# Mutations in a minibinder against an SRPBCC family protein

The starting design is a 64-residue minibinder with three helices, the third of which lies along a largely hydrophobic surface of its target, an SRPBCC family protein.

Target sequence: MRTKTICIGSVFPSTADEIWDKIQHVKTLQYIAYPYATFSPLGNGDMTWKEGKIFKFRFKLFGFLSLGIHTINIMVFDKDALTIYTTESNKTVPVWNHRITMEETSKSSVKYTDEVEIDAGWKTIFVVAWAKMFYRHRQKKWLKILRKNN

Starting binder sequence: MDIYDFDFSPAAAREFRRLFRAGDEAALARFLYRRLSSTPEGRPAGAFIYRIATDNLRERRRRQ

Predicted complex (target, then binder):
């Protein structure tokens, strides 16, 4: 069984504190994922990620193509280490592990990296191709948010 | 839902929205497949989209 890893990084014109302030909200995920993916919460009202908690969403690609329930388990949510690690899954992609790391490279620049492990059996290479586009899209959306705040 | 994609041409975005409003999932999947398959990098992603659409249609027929 082969797990494939994607690693995509950008340098954002921001501080780690600014990115952390935004990334902790479920709304930020919804904004940066749109329109490639939409996440509609099954729970009522907890819109802030918290280490040790499990979040469930109705998950669709491009607003129409359902992948059923997507589960996000927050394994690490550590501001001091500038690291987030989640284990995620849905009926199509049983293994979707996601590590976000940030490194301040200057007072006004942050290296932001999405590192993603995927195992969907024989579908893995196809899911990886989509995921590369998805995470690049997410990082472009981050730039839009952060440039507005300059 | 506003499916706004700044990577789509205005014409492509209009067609996507038209198909989305019509609820035509098969046509939406074909539309996305054609767009993604125009490059070698996008082709496997297009195949993924098409496979999910096929599975969803099969599941829907089973419920009927």
């Amino acid at each position: 069984m082969r797990t494939k890893t994607i690693c995509i990084g950008s340098v954002f014109p921001s501080t780690a504190d600014e990115i952390w302030d935004k990334i902790q909200h479920v709304k930020t995920l919804q904004y940066i994922a749109y329109p490639y993916a939409t996440f509609s919460p099954l729970g009522n009202g907890d819109m802030t990620w918290k280490e040790g908690k499990i979040f469930k969403f109705r998950f669709k690609l491009f607003g129409f193509l359902s992948l059923g329930i997507h589960t996000i388990n927050i394994m690490v949510f550590d501001k001091d280490a500038l690291t987030i690690y989640t284990t995620e899954s849905n009926k199509t992609v049983p293994v979707w592990n996601h590590r976000i790391t940030m490194e301040e490279t200057s007072k006004s620049s942050v290296k932001y990296t999405d590192e993603v492990e995927i195992d969907a059996g024989w579908k893995t290479i196809f899911v990886v191709a989509w995921a590369k586009m998805f995470y690049r899209h997410r990082q472009k959306k981050w730039l839009k948010i952060l440039r507005k705040n300059n | 839902m506003d499916i706004y994609d700044f990577d789509f041409s205005p014409a492509a975005a209009r067609e996507f929205r038209r198909l989305f409003r019509a609820g035509d999932e098969a046509a939406l999947a074909r539309f996305l497949y054609r767009r993604l398959s125009s490059t070698p990098e996008g082709r496997p992603a297009g195949a993924f989209i098409y496979r999910i659409a096929t599975d969803n249609l099969r599941e829907r027929r089973r419920r009927q």

On binder helix 3, P44, A45, A47 and F48 meet the target helix carrying F126, A129 and W130, while binder I49 and I52 reach the target stretch from L61 to L67. Helices 1 and 2 gather around target F64, and the binder's N-terminal loop lies beside target Y34.

All structures and binding effects described here are computed, not measured. Each variant adds one mutation to the parent sequence, meaning the best design so far, and is compared with it.

## A45N

Binder A45, in helix 3, sits against target A129 and W130. The A45N variant is predicted to bind the target far worse. No reliable bound arrangement emerges, so its contacts are unknown. Probably the space fits a methyl group but not a larger, polar amide. The mutation is dropped.

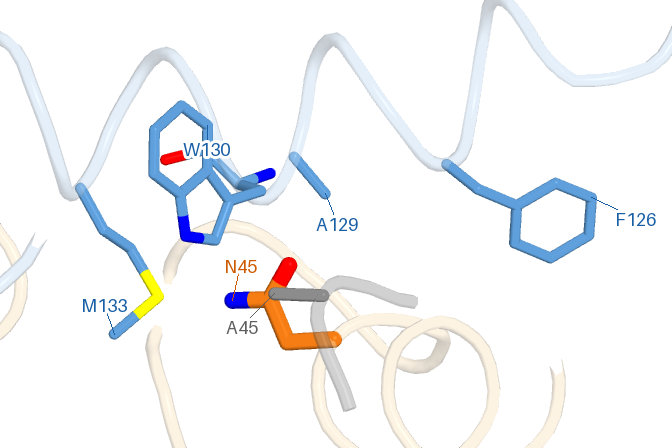
A45N laid onto the parent's pose, with the old side chain gray, the new one orange, and target F126, A129, W130 and M133 blue. In every panel, a dashed line is a polar contact in that particular model; the discussion ignores those that don't recur across predictions.

## D2N

In the binder's N-terminal loop, D2 makes a backbone hydrogen bond with target Y34. The predicted outcome for D2N is essentially no change in affinity. N2 has no lasting contact with the target, which suggests that the bond contributes little. The parent keeps D2.

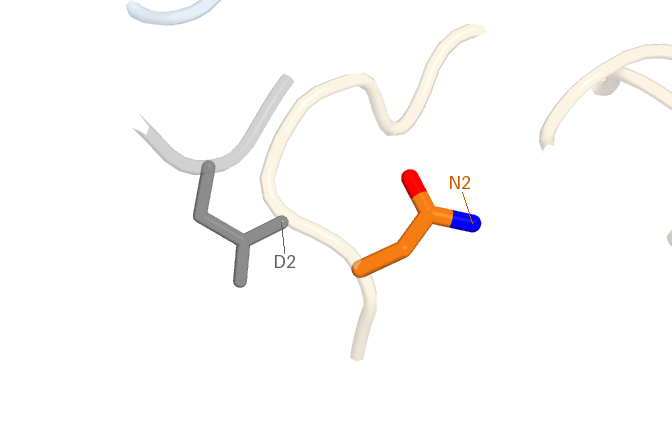
D2N, with the parent laid onto the new pose and no target residue near enough to draw.

## D55W

Binder D55, in helix 3, only grazes target K123. If the binder undergoes D55W, its complex is expected to form less readily. W55 finds no stable partner, and the salt bridge from binder E59 to target K91 disappears. A large ring with nowhere to bury may be unfavorable, though the contacts do not settle the cause. D55 stays.

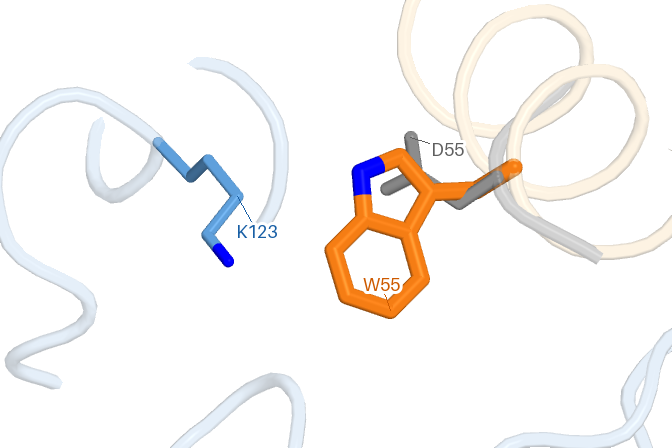
D55W beside target K123.

## N56S

N56, in binder helix 3, hydrogen bonds to the backbone of target S66. The computed verdict on N56S is an equivalent binder. The shorter serine holds no steady contact and the binder E59 bridge to target K91 is lost, while binder I49 gains contact with target W130. Either the polar links matter little in this pose or the new packing offsets them. The parent is unchanged.

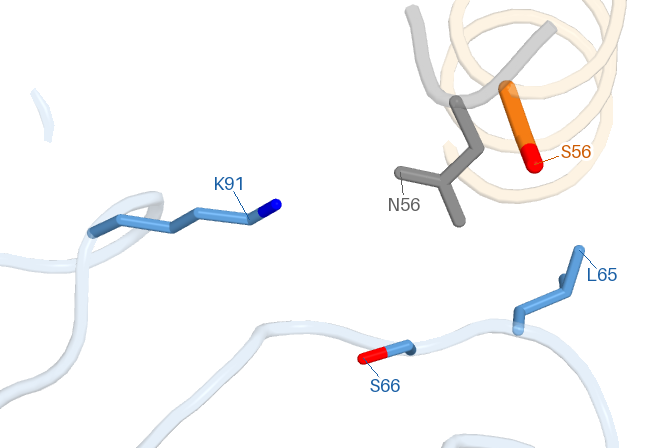
N56S with target L65, S66 and K91.

## I3L

Binder loop residue I3 brushes target Y34 and P35. The I3L variant is predicted to bind about as well. L3 rests on target P35, but a small contact between loops apparently adds little, and the mutation is not kept.

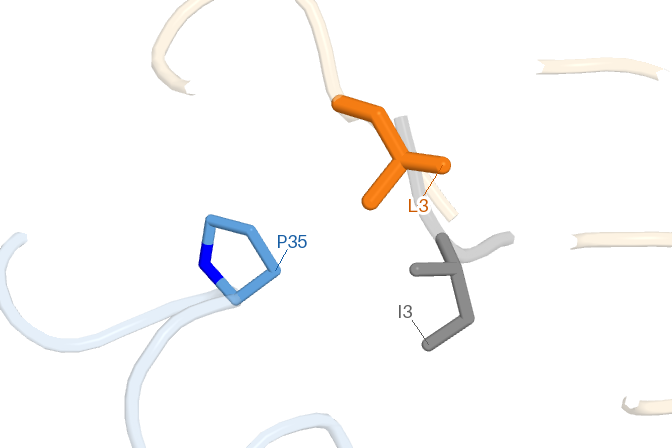
I3L near target P35, with the parent laid onto the new pose.

## P44L

P44, early in binder helix 3, lies against target F126 and A129. The predicted outcome for P44L is a large gain of affinity, and this variant becomes the parent sequence.

L44 touches the same two residues, but the binder shifts. Its Y4 now meets target K132 and R136, and its D5 forms a salt bridge with target K140. Binder F20 leaves target G63, and binder E25 and L28 leave target F64. Leucine offers more hydrophobic surface than proline and restores a backbone NH, so it may both cover the patch better and change how the helix sits.

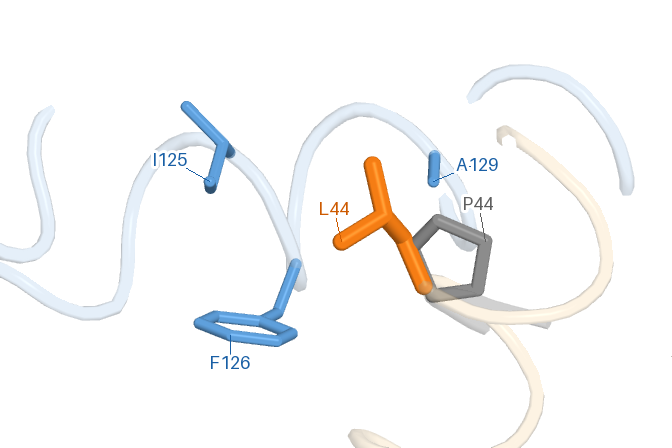
P44L with target I125, F126 and A129.

## F48L

Binder F48, in the middle of helix 3, nestles among target T92, F126, V127 and W130. With F48L, the complex is expected to form about as readily. L48 keeps all these partners except T92. Binder I52 loses target L61 and L65, and binder Y4 loses target K132. A sizeable hydrophobic side chain seems sufficient here, even without a ring. The parent retains F48.

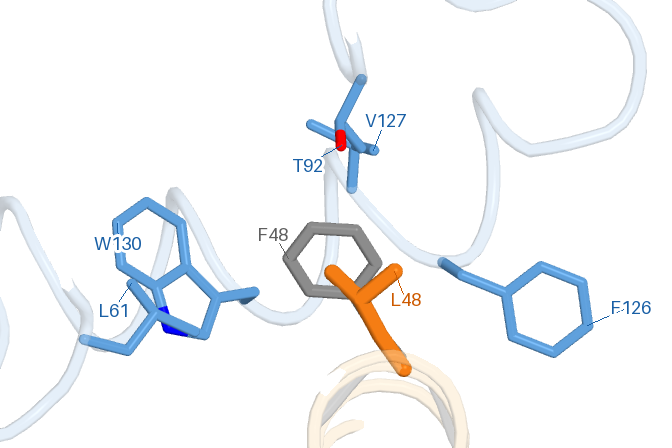
F48L among target L61, T92, F126, V127 and W130.

## Y4W

Binder loop residue Y4 leans on target K132 and R136 and makes a backbone hydrogen bond with target K140. The modelled verdict on Y4W is an equivalent binder. W4 has no persistent contact, while binder E41 gains a salt bridge with target R136, which may compensate. Y4 remains.

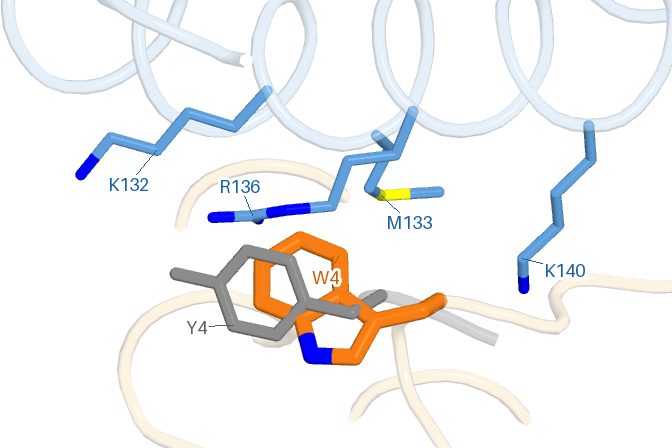
Y4W with target K132, M133, R136 and K140.

## F20W

In the current pose, F20 of binder helix 1 covers target F64 and L65. The F20W variant is predicted to bind far worse.

W20 meets target F62, G63 and F64, and the binder moves. Its helix 2 regains contacts with target F62 and F64, but its Y4 loses target K132 and R136 and its F8 loses target F62. The bulkier indole probably cannot fit without displacing the binder from its better pose. The mutation is discarded.

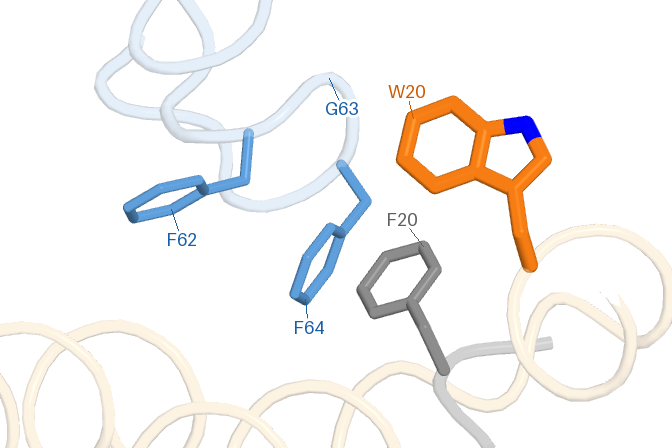
F20W by target F62, G63 and F64, with the parent laid onto the new pose.

## E41T

E41, near the start of binder helix 3, lies along target K132 and forms a salt bridge with it. The predicted outcome for E41T is a large loss of affinity.

T41 touches target A129 instead, and the pose changes. Binder Y4 loses target K132 and R136, and binder D5 trades target K140 for K141 and K144. Short, neutral threonine cannot replace a charge pair that may hold this end of the helix in position, and it is also a poorer helix former. E41 stays.

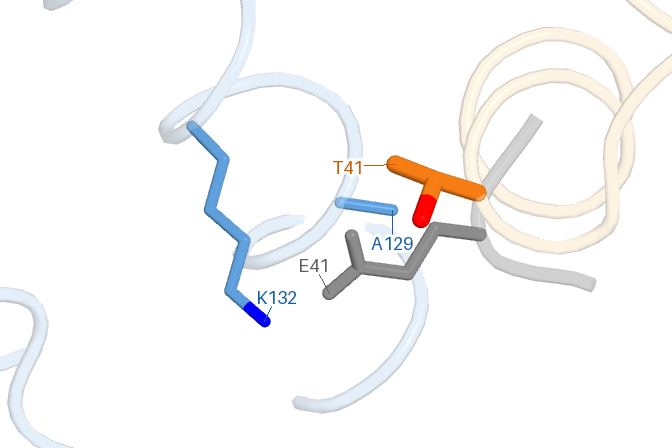
E41T with target A129 and K132.

## N56D

Binder N56 now rests against target L65 and S66, still hydrogen bonded to the S66 backbone. If the binder undergoes N56D, the complex is expected to form far less readily.

D56 only skims target F64, L65 and S66, and the links from binder Y4 to target K132 and binder D5 to target K140 are lost. Serine was tolerated here, albeit in the earlier parent, so the likely problem is a negative charge beside hydrophobic side chains and backbone carbonyls, more than the missing bond. The parent keeps N56.

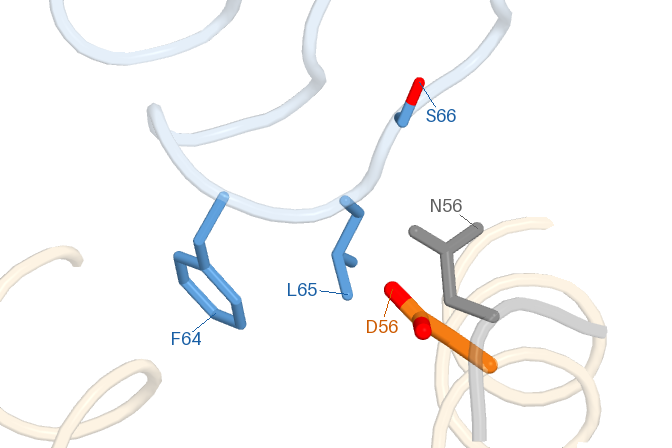
N56D beside target F64, L65 and S66.

## R17W

R17, in binder helix 1, contacts target F64. The computed verdict on R17W is a comparable binder. W17 touches the same residue and nothing new, suggesting that arginine's aliphatic stem already supplies the useful packing. The mutation is not carried forward.

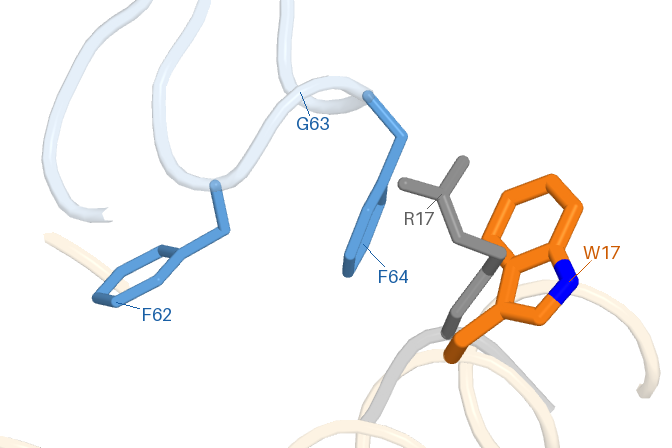
R17W with target F62, G63 and F64.

## F20M

Binder F20 presses its ring against target F64 and L65. The F20M variant is predicted to bind worse. M20 keeps both partners, although binder Y4 loses target K132. Flexible methionine probably fills the site less snugly than a flat ring. Together with F20W, this points to a preference for phenylalanine's size and shape, and F20 is retained.

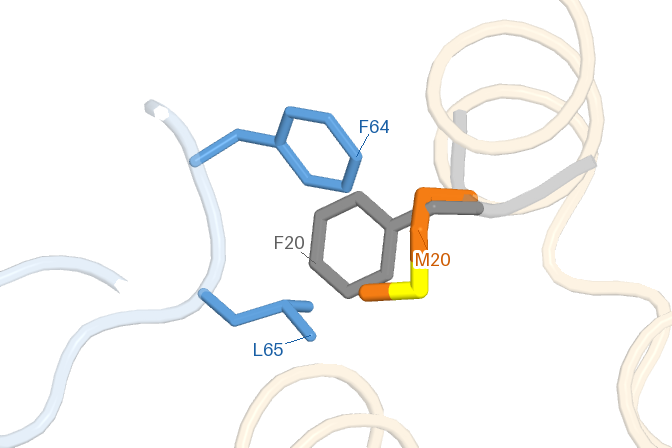
F20M against target F64 and L65.

## A13V

A13, in binder helix 1, has no consistent contact with the target. The predicted outcome for A13V is a gain of affinity, and the mutation joins P44L in the parent sequence.

V13 reaches target P35, while binder F6 gives up its packing against target Y36 and F62. Valine's two extra methyl groups likely close a hydrophobic gap that alanine cannot span, outweighing those losses.

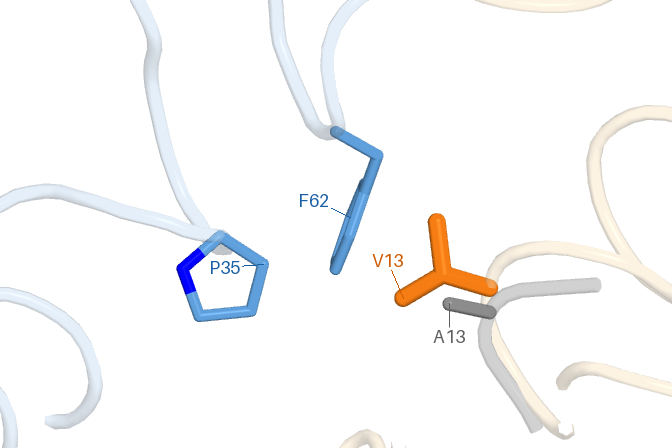
A13V with target P35 and F62.

## I52A

I52, in binder helix 3, touches target L61, L65 and L67. After I52A, the complex is expected to form about as readily. A52 reaches only target L65, but binder F48 picks up target L61, perhaps making up for some of the lost bulk. The parent keeps I52.

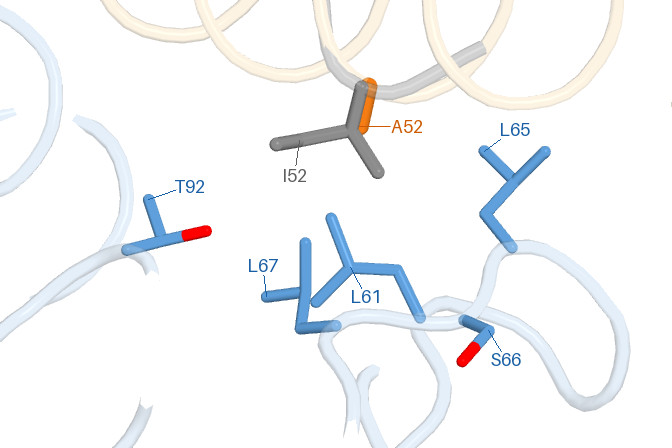
I52A among target L61, L65, S66, L67 and T92.

## A47S

Binder A47, in helix 3, sits against target F126. The modelled verdict on A47S is a severely impaired binder.

S47 still touches target F126, but the binder repositions. Its V13 leaves target P35 and its F8 and F16 leave target F62, while its D5 and F6 find new contacts. A hydroxyl may be poorly accommodated against the nonpolar ring, although the local contact alone does not explain so large an effect. A47 stays.

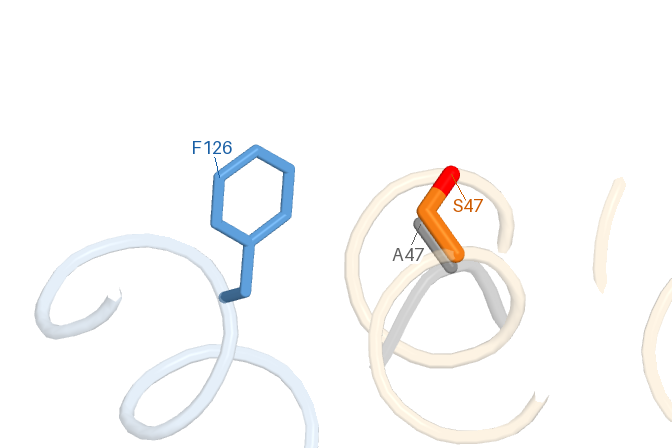
A47S beside target F126.

## F16L

F16, in binder helix 1, contacts target F62, F64 and L65. The F16L variant is predicted to bind about as well. L16 keeps the first two partners. Binder V13 gains target F62, binder F8 gains target M133, and binder D7 pairs with target K140. These adjustments may balance the smaller side chain. The parent is unchanged.

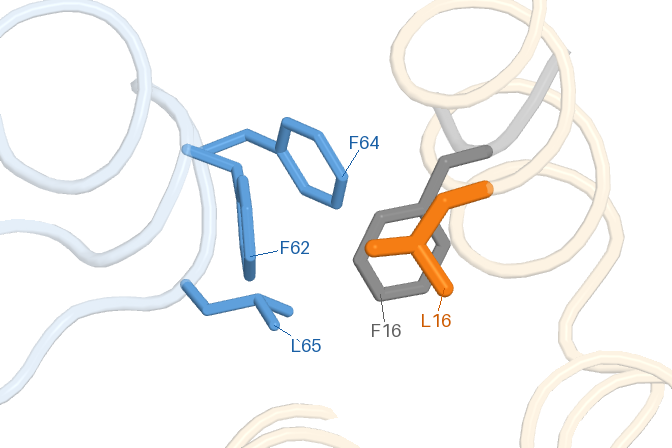
F16L with target F62, F64 and L65.

## D5T

Binder loop residue D5 forms a salt bridge with target K140. The predicted outcome for D5T is no appreciable change in affinity. T5 makes no lasting contact, so this bridge seems dispensable, as charge pairs on mobile loops often are. The mutation is not adopted.

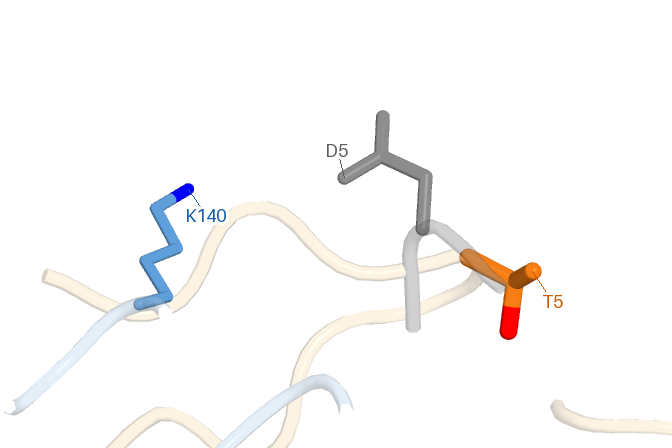
D5T near target K140.

## Y4W

In the parent that now includes V13, binder Y4 still lies against target K132 and R136. With Y4W, the complex is expected to form about as readily. This time W4 settles on target M133. Similar results in two parents suggest that the exact contacts of this ring matter little. Y4 remains.

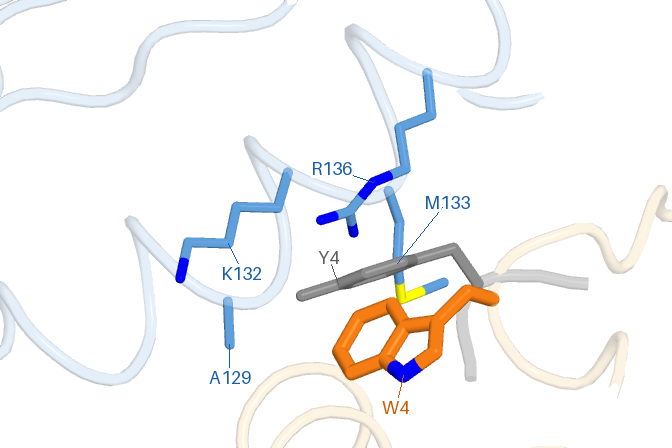
Y4W with target A129, K132, M133 and R136.

## The final design and what the target favors

The best design carries A13V and P44L. It is predicted to bind far better than the starting design, and its interface is modelled with confidence.

Final binder sequence: MDIYDFDFSPAAVREFRRLFRAGDEAALARFLYRRLSSTPEGRLAGAFIYRIATDNLRERRRRQ

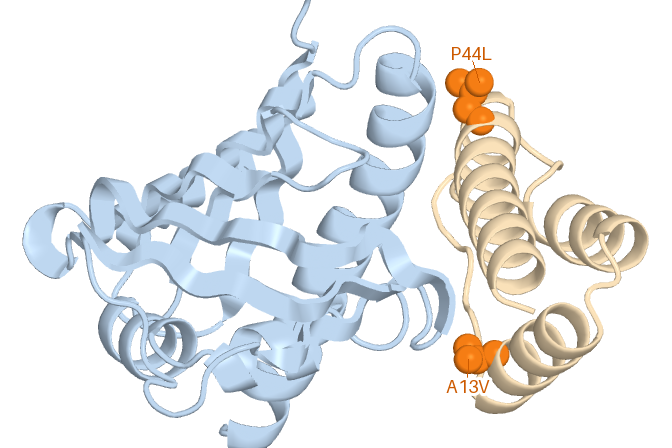
The final complex, with the target pale blue, the binder pale orange, and the A13V and P44L side chains as orange spheres.

The predictions favor a nonpolar face on binder helix 3 against target I125, F126, A129 and W130. That means leucine at binder position 44, small alanines at 45 and 47, and phenylalanine or leucine at 48. At the ends of this face, they favor glutamate at 41, paired with target K132, and a neutral residue at 56.

On binder helix 1, they favor valine at 13 to reach target P35, and phenylalanine at 20 against target F64 and L65. Binder positions 2 to 5, 16, 17 and 52 tolerate the mutations tried.

The changes to avoid, according to the predictions, are polar side chains at binder positions 45 and 47, threonine at 41, a negative charge at 56, tryptophan at 55, and either tryptophan or methionine at 20.